# Changing a minibinder against a Hyphomicrobiales thioesterase

The target is a thioesterase from Hyphomicrobiales, or possibly one domain of it: MTKRTLAEEPRLACRALFPHWRPAVVRHSDLDPHGHVTNSVFAAWLDDGRYALLREVLRPLLPPDDLPALASLTVDFSREINFGDAPEIGTAVLRLGARSIVMGQGLFVGDSCAASAHSVTVVMDGRTRRARPLTEAERTALGRFGGRPE

The starting design is a minibinder of 69 residues: SPPSGSGFVSNKELEEIVREYREQGWEAEVRRMPEPSPFVGFRPVIVTFRRGGKMKLRQENVPESEEDQ

Every structure and every effect on binding described here comes from computer prediction, not from measurement.

## V40N/R58F

After V40N/R58F, is the binder predicted to hold the target more or less avidly? Far less avidly, it seems. In the starting design, the binder's loop residue V40 rests against target R129, while R58, on its third strand, grazes target L73 and T74. The mutant cannot be placed on the target with confidence, so there are no new contacts to interpret, and neither change can be singled out. The starting design remains the current lead.

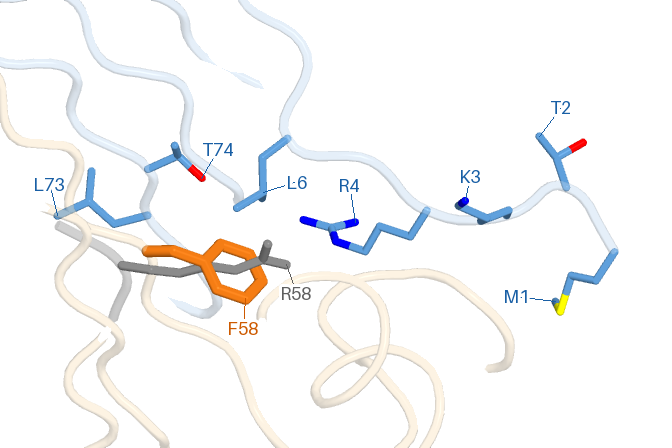
Binder change R58F near target K3, R4, L6, L73 and T74, with the old side chain gray, the new one orange and target residues blue. In every panel, a dashed line is a polar contact in that particular model; the text follows the consensus of the predictions, so the two can differ.

## M55V

Is predicted binding preserved, improved or reduced following M55V? Preserved. On the binder's third strand, M55 lies against target N39 and F77 and forms a backbone hydrogen bond with F77. The shorter valine gives up N39 but keeps both interactions with F77, which suggests that reaching N39 is optional. With no gain, the lead keeps methionine.

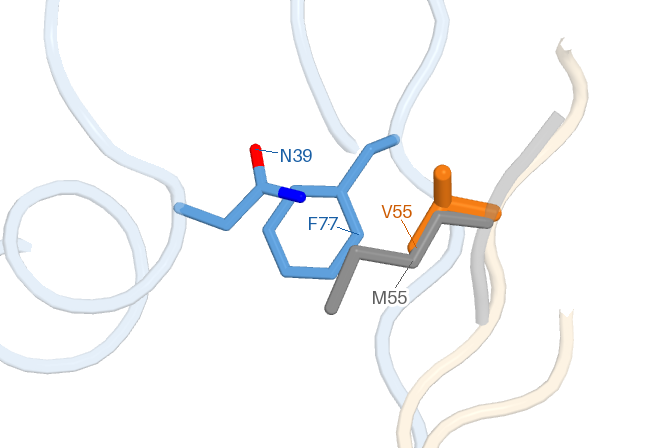
Binder change M55V beside target N39 and F77.

## G7P

Is the G7P mutant expected to bind worse than the current lead? No, it is about equivalent. The binder's loop residue G7 only brushes target A71, S72 and V120. Proline, which restricts the backbone, settles against target V122 as the binder shifts position. The loop appears to tolerate this stiffening without profiting from it, and G7 stays.

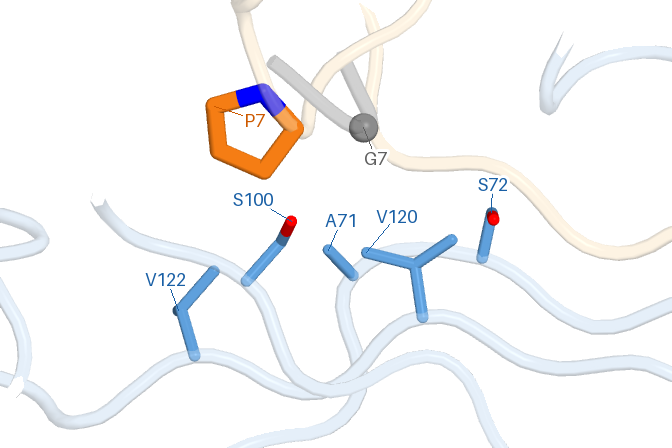
Binder change G7P with target A71, S72, S100, V120 and V122.

## E20M

Does E20M make this a better binder in the prediction? No, it is much the same. Position 20 lies in the binder's first helix, and neither glutamate nor methionine makes lasting contact with the target, which probably explains the indifference. The change is dropped.

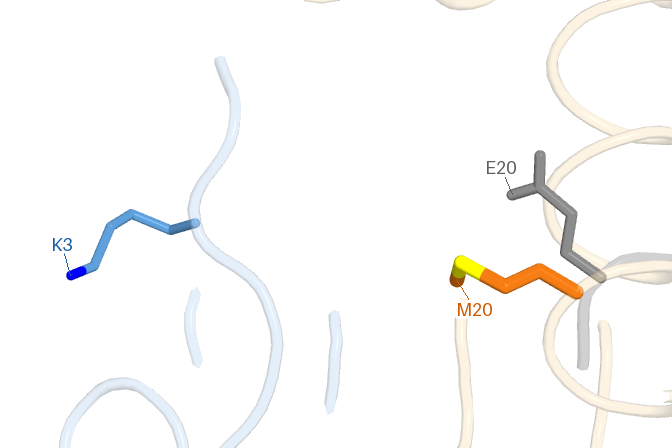
Binder change E20M with target K3.

## V40T/Q59E

Does V40T/Q59E improve modelled binding? No, it is roughly neutral. Threonine at binder position 40 only skims target R129, where valine sat snugly. On the third strand, E59 keeps the backbone hydrogen bond that Q59 made with target L73.

The binder also shifts. Its F39 leaves target A69, L70 and V122, while its F42 reaches A69 and M124 and its F8 reaches V122. Other aromatic rings may thus be covering this hydrophobic patch in place of F39. The lead is unchanged.

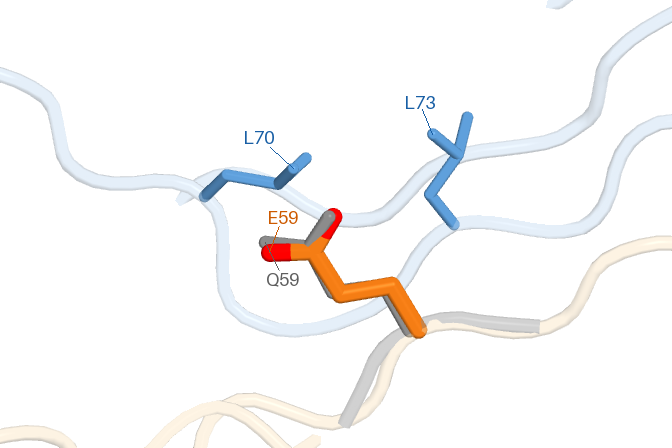
Binder change Q59E near target L70 and L73.

## V9D/Q59Y

What is the computed verdict on V9D/Q59Y: tighter, looser or the same? About the same. Binder loop position 9 has no stable target contact before or after. Y59 retains the backbone bond to target L73 and lays its ring against L70 and S72. However, the binder moves, losing contacts from F8 to target A71 and from N61 to the L70 backbone. Gains and losses may cancel, and neither change is kept.

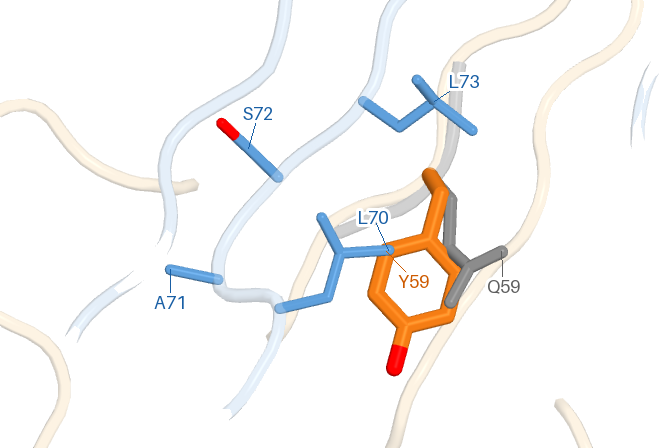
Binder change Q59Y beside target L70, A71, S72 and L73.

## K56E

After K56E, does the modelled binder grip more or less avidly? Much less avidly. K56, on the binder's third strand, contacts target L6 and forms a salt bridge with D76. Glutamate instead puts a negative charge next to that aspartate. The binder shifts, and its F8 and N61 lose their holds on target A71 and L70, respectively. Repulsion plausibly contributes, at least with the rest of this interface as it is. The lead keeps lysine.

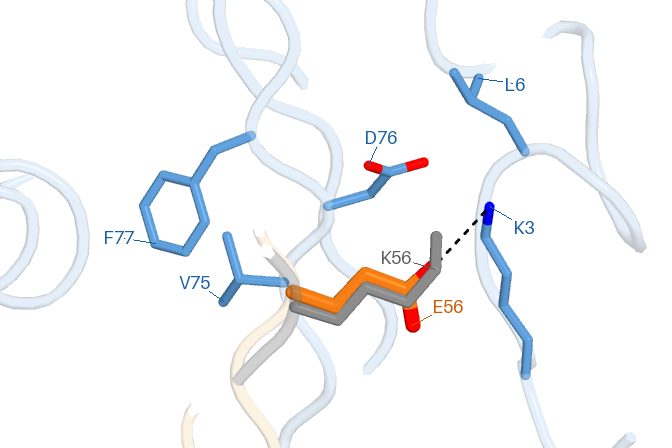
Binder change K56E with target L6, V75, D76 and F77.

## R58Q

Following R58Q, is binding expected to be preserved, improved or reduced? Reduced. Glutamine removes a positive charge from the binder's third strand but grazes target L73 and T74 just as arginine did, so local contacts do not explain the drop. Elsewhere, the shifted binder loses V40's contact with target R129 and N61's hydrogen bond to L70. R58 stays.

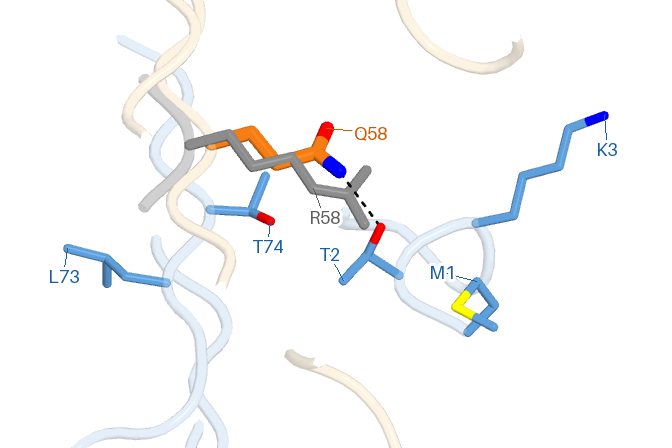
Binder change R58Q near target K3, L73 and T74.

## F8I/R58F

Does the F8I/R58F mutant bind worse than the current lead in the model? Yes, it does. The binder's F8 rests on target A71, whereas the smaller isoleucine finds no lasting partner. F58 gains contact with target R4, L6 and T74, but binder F39 and N61 both lose touch with target L70. The new aromatic contacts apparently fail to offset the losses, though the blame cannot be divided between the changes. Both are discarded.

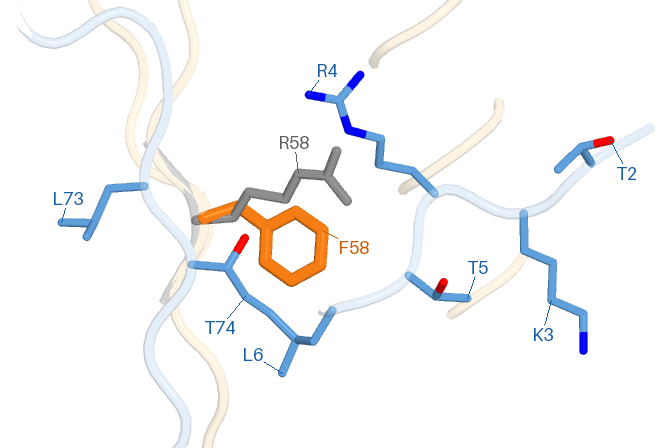
Binder change R58F with target R4, L6 and T74.

## Q59V/E60Y

Is Q59V/E60Y predicted to make a better binder? No, a worse one. Binder V59 keeps the backbone bond to target L73 and adds side-chain contact with it. Next along the strand, E60 lightly touched target A71 and S72, while tyrosine makes no stable contact. In the shifted complex, binder R58 gains a salt bridge with target D76, but V40 loses R129 and N61 loses L70. Either change could be responsible, and the lead stands.

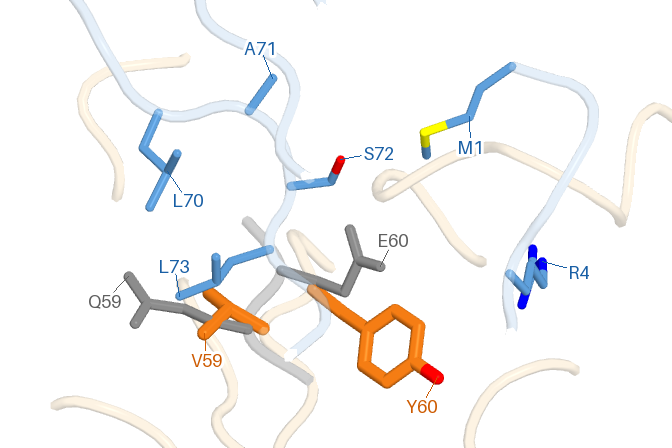
Binder changes Q59V/E60Y near target L70, A71, S72 and L73.

## F39V/K56E

Does F39V/K56E improve predicted binding? No, it comes out about even. The binder's loop residue F39 spans target A69, L70, V122 and M124, of which valine retains only M124. E56 again sits close to the like charge of target D76.

This is surprising, since K56E alone was very costly. New contacts may compensate: binder F8 reaches target V122, V40 forms a backbone hydrogen bond with R129, and R58 settles onto T74. The cost of a charge reversal seems to depend on its context. The pair is not adopted.

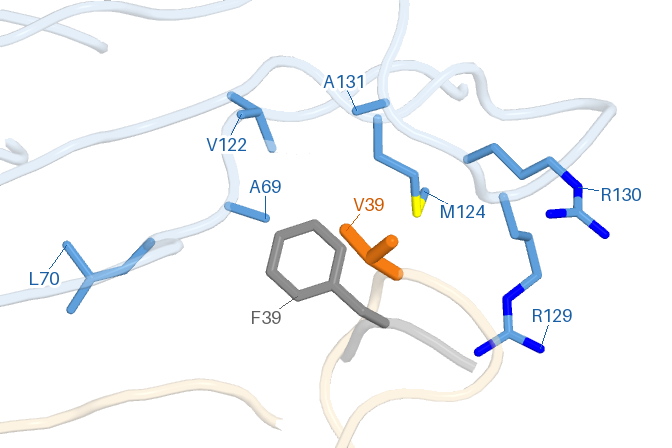
Binder change F39V with target A69, L70, V122, M124 and R129.

## Q59L

Is modelled binding tighter, looser or the same with Q59L? Tighter. Binder position 59 makes the same backbone hydrogen bond with target L73 before and after, so the contacts do not account for the gain. Leucine may suit the nonpolar surroundings of target L70 and L73, although hydrophobicity alone is no guarantee, given that the mutant carrying V59 fared worse. Q59L becomes the current lead.

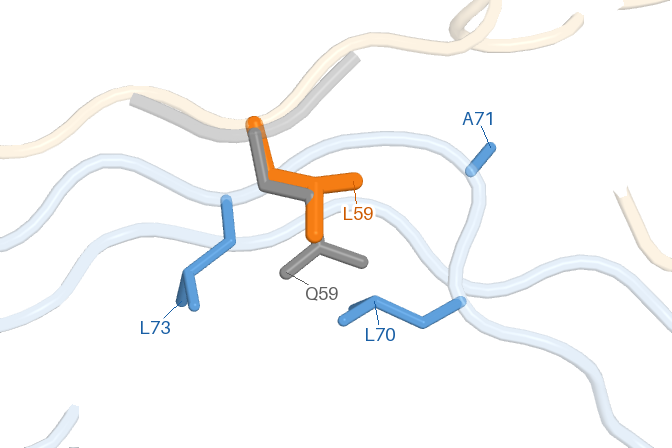
Binder change Q59L beside target L70, A71 and L73.

## K54R/K56V

After K54R/K56V, is the binder expected to bind more or less avidly? More avidly, it seems. On the binder's third strand, K54 had no lasting target contact. Arginine there forms a salt bridge with target D76, hydrogen-bonds to the F77 backbone and lies against S78. V56 gives up lysine's salt bridge but still touches D76.

The charge partner of D76 has therefore moved from position 56 to 54. Arginine's broad hydrogen-bonding tip and valine's preference for strands may both help, but neither change was tried alone. Both join Q59L in the current lead.

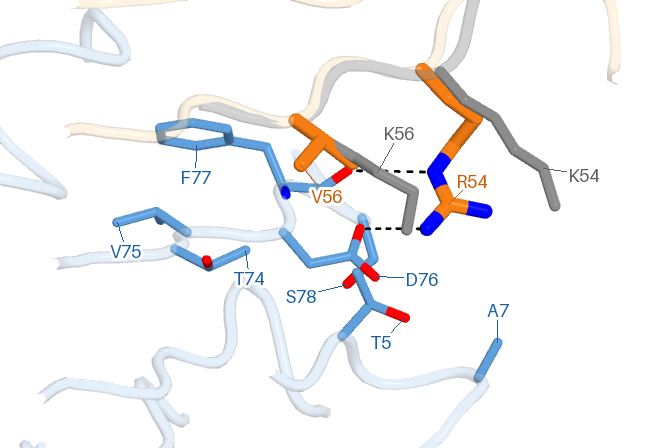
Binder changes K54R/K56V with target T74, V75, D76, F77 and S78.

## L59I/E60L

Is computed binding preserved, improved or reduced following L59I/E60L? Sharply reduced. Binder I59 keeps the backbone bond to target L73 and presses against that residue, while L60 skims only S72, where glutamate also brushed A71. The binder shifts, losing hydrogen bonds from G5 to target S100 and from N61 to L70. As with Q59V/E60Y, a beta-branched residue at 59 arrives together with the loss of E60, so the cause stays ambiguous. Neither change is kept.

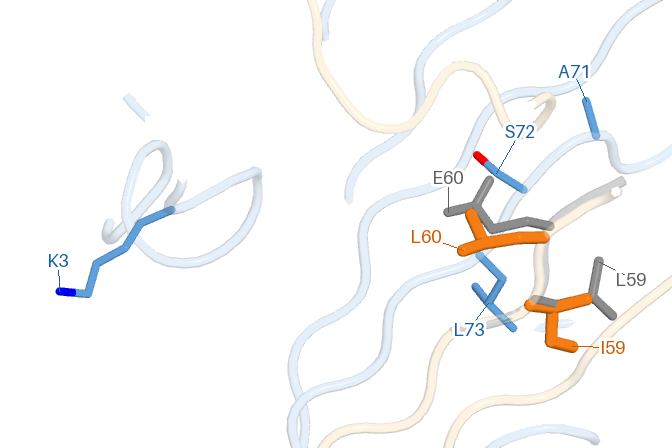
Binder changes L59I/E60L near target A71, S72 and L73.

## R58S/E60D

Is the R58S/E60D mutant predicted to bind worse than the current lead? Yes, far worse. In the lead, binder R58 rests on target T74, and E60 brushes A71 and S72. Both replacements are shorter, and neither holds a target contact. The binder moves, parting its G5 from target S100 and its M55 from target N39. Aspartate preserves the charge at 60, so lost reach, the lost charge at 58 or a less stable strand may be the trouble. The lead stands.

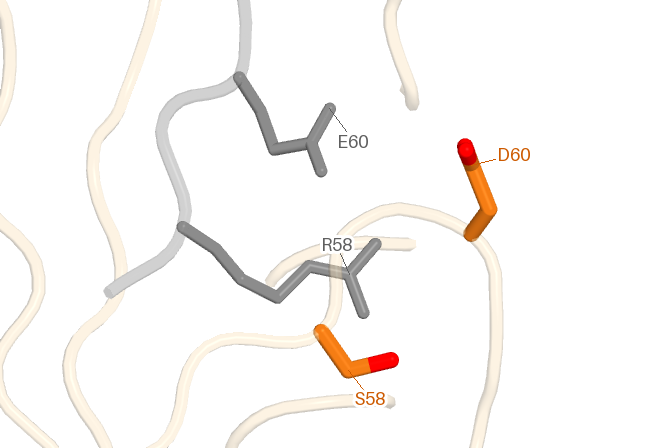
Binder changes R58S/E60D, with the old binder laid onto the new pose and no target residue close enough to draw.

## S6G/R58V

Does S6G/R58V make a better binder in the model? No, it is about level. Binder loop residue S6 grazes target V122, and glycine lightly touches S100 and V120 as well. V58 rests on target T74 as arginine did, suggesting that a positive charge is not essential here. The bonds from binder G5 to target S100 and from N61 to L70 disappear without evident cost. The lead is retained.

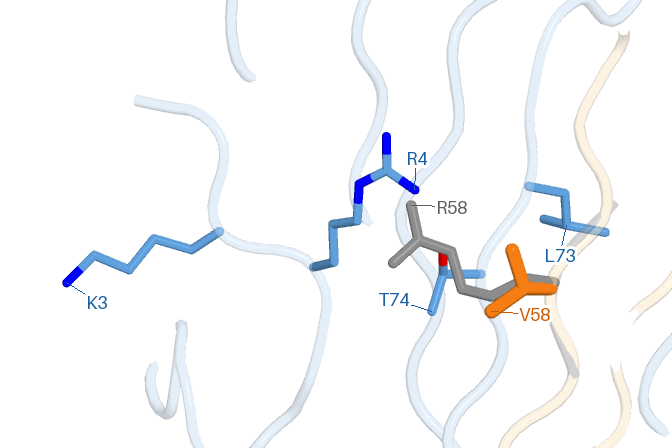
Binder change R58V with target K3, R4, L73 and T74.

## V40Q/R58E

Does V40Q/R58E improve predicted binding? No, it makes it much worse. In the lead, binder V40 only brushes target R129, while R58 lies against T74. The mutant has no reliable placement on the target, so contacts offer no explanation. As with V40N/R58F, an amide at 40 comes with the removal of R58, and their effects cannot be separated. Both changes are dropped.

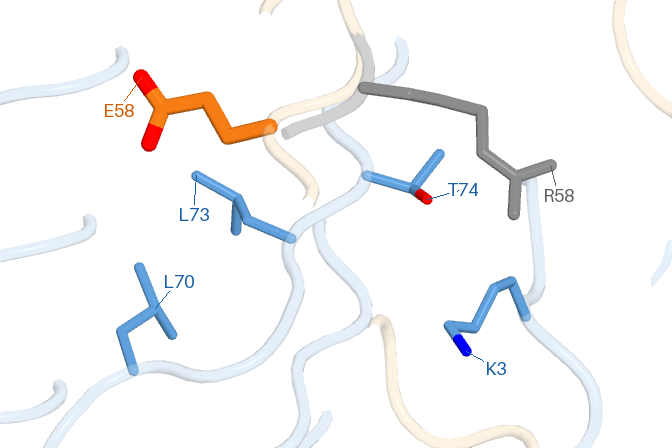
Binder change R58E near target K3, L70, L73 and T74, with the mutant laid onto the earlier design's pose.

## What this target wants from a binder

The best design overall carries K54R/K56V/Q59L and is predicted to bind better than the start, with a confidently modelled interface: SPPSGSGFVSNKELEEIVREYREQGWEAEVRRMPEPSPFVGFRPVIVTFRRGGRMVLRLENVPESEEDQ

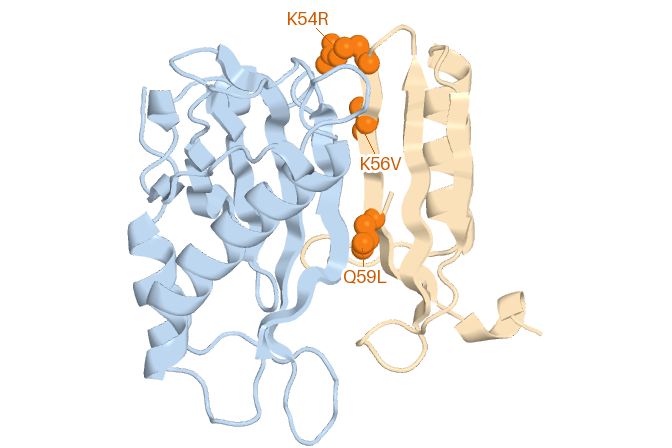
The final complex, with the target pale blue, the binder pale orange and the side chains that differ from the start as orange spheres.

The predictions favor a binder strand paired with the target's strand. Binder positions 55, 57 and 59 make backbone hydrogen bonds with target F77, V75 and L73, and N61 bonds to the backbone of L70 and A71. Along this strand, they favor leucine at 59 and a positive partner for target D76, best supplied here by arginine at 54 alongside valine at 56. Position 55 accepts methionine or valine against target F77. At 58, arginine suits target T74, and valine is tolerated in combination with S6G.

In the binder's loops, F39 covers the hydrophobic patch of target A69, L70, A71, V122 and M124, and F8 also rests on A71. Mutants that loosen F39's hold without a predicted penalty have other aromatic contacts filling in.

The predictions argue against glutamate at 56 on its own and against glutamine at 58. They also counsel caution over replacing E60, placing a beta-branched residue at 59, putting an amide at 40, or using phenylalanine, serine or glutamate at 58, although these were tried only in pairs. Extra contacts alone are a poor guide, since several mutants gain them and are predicted to bind no better.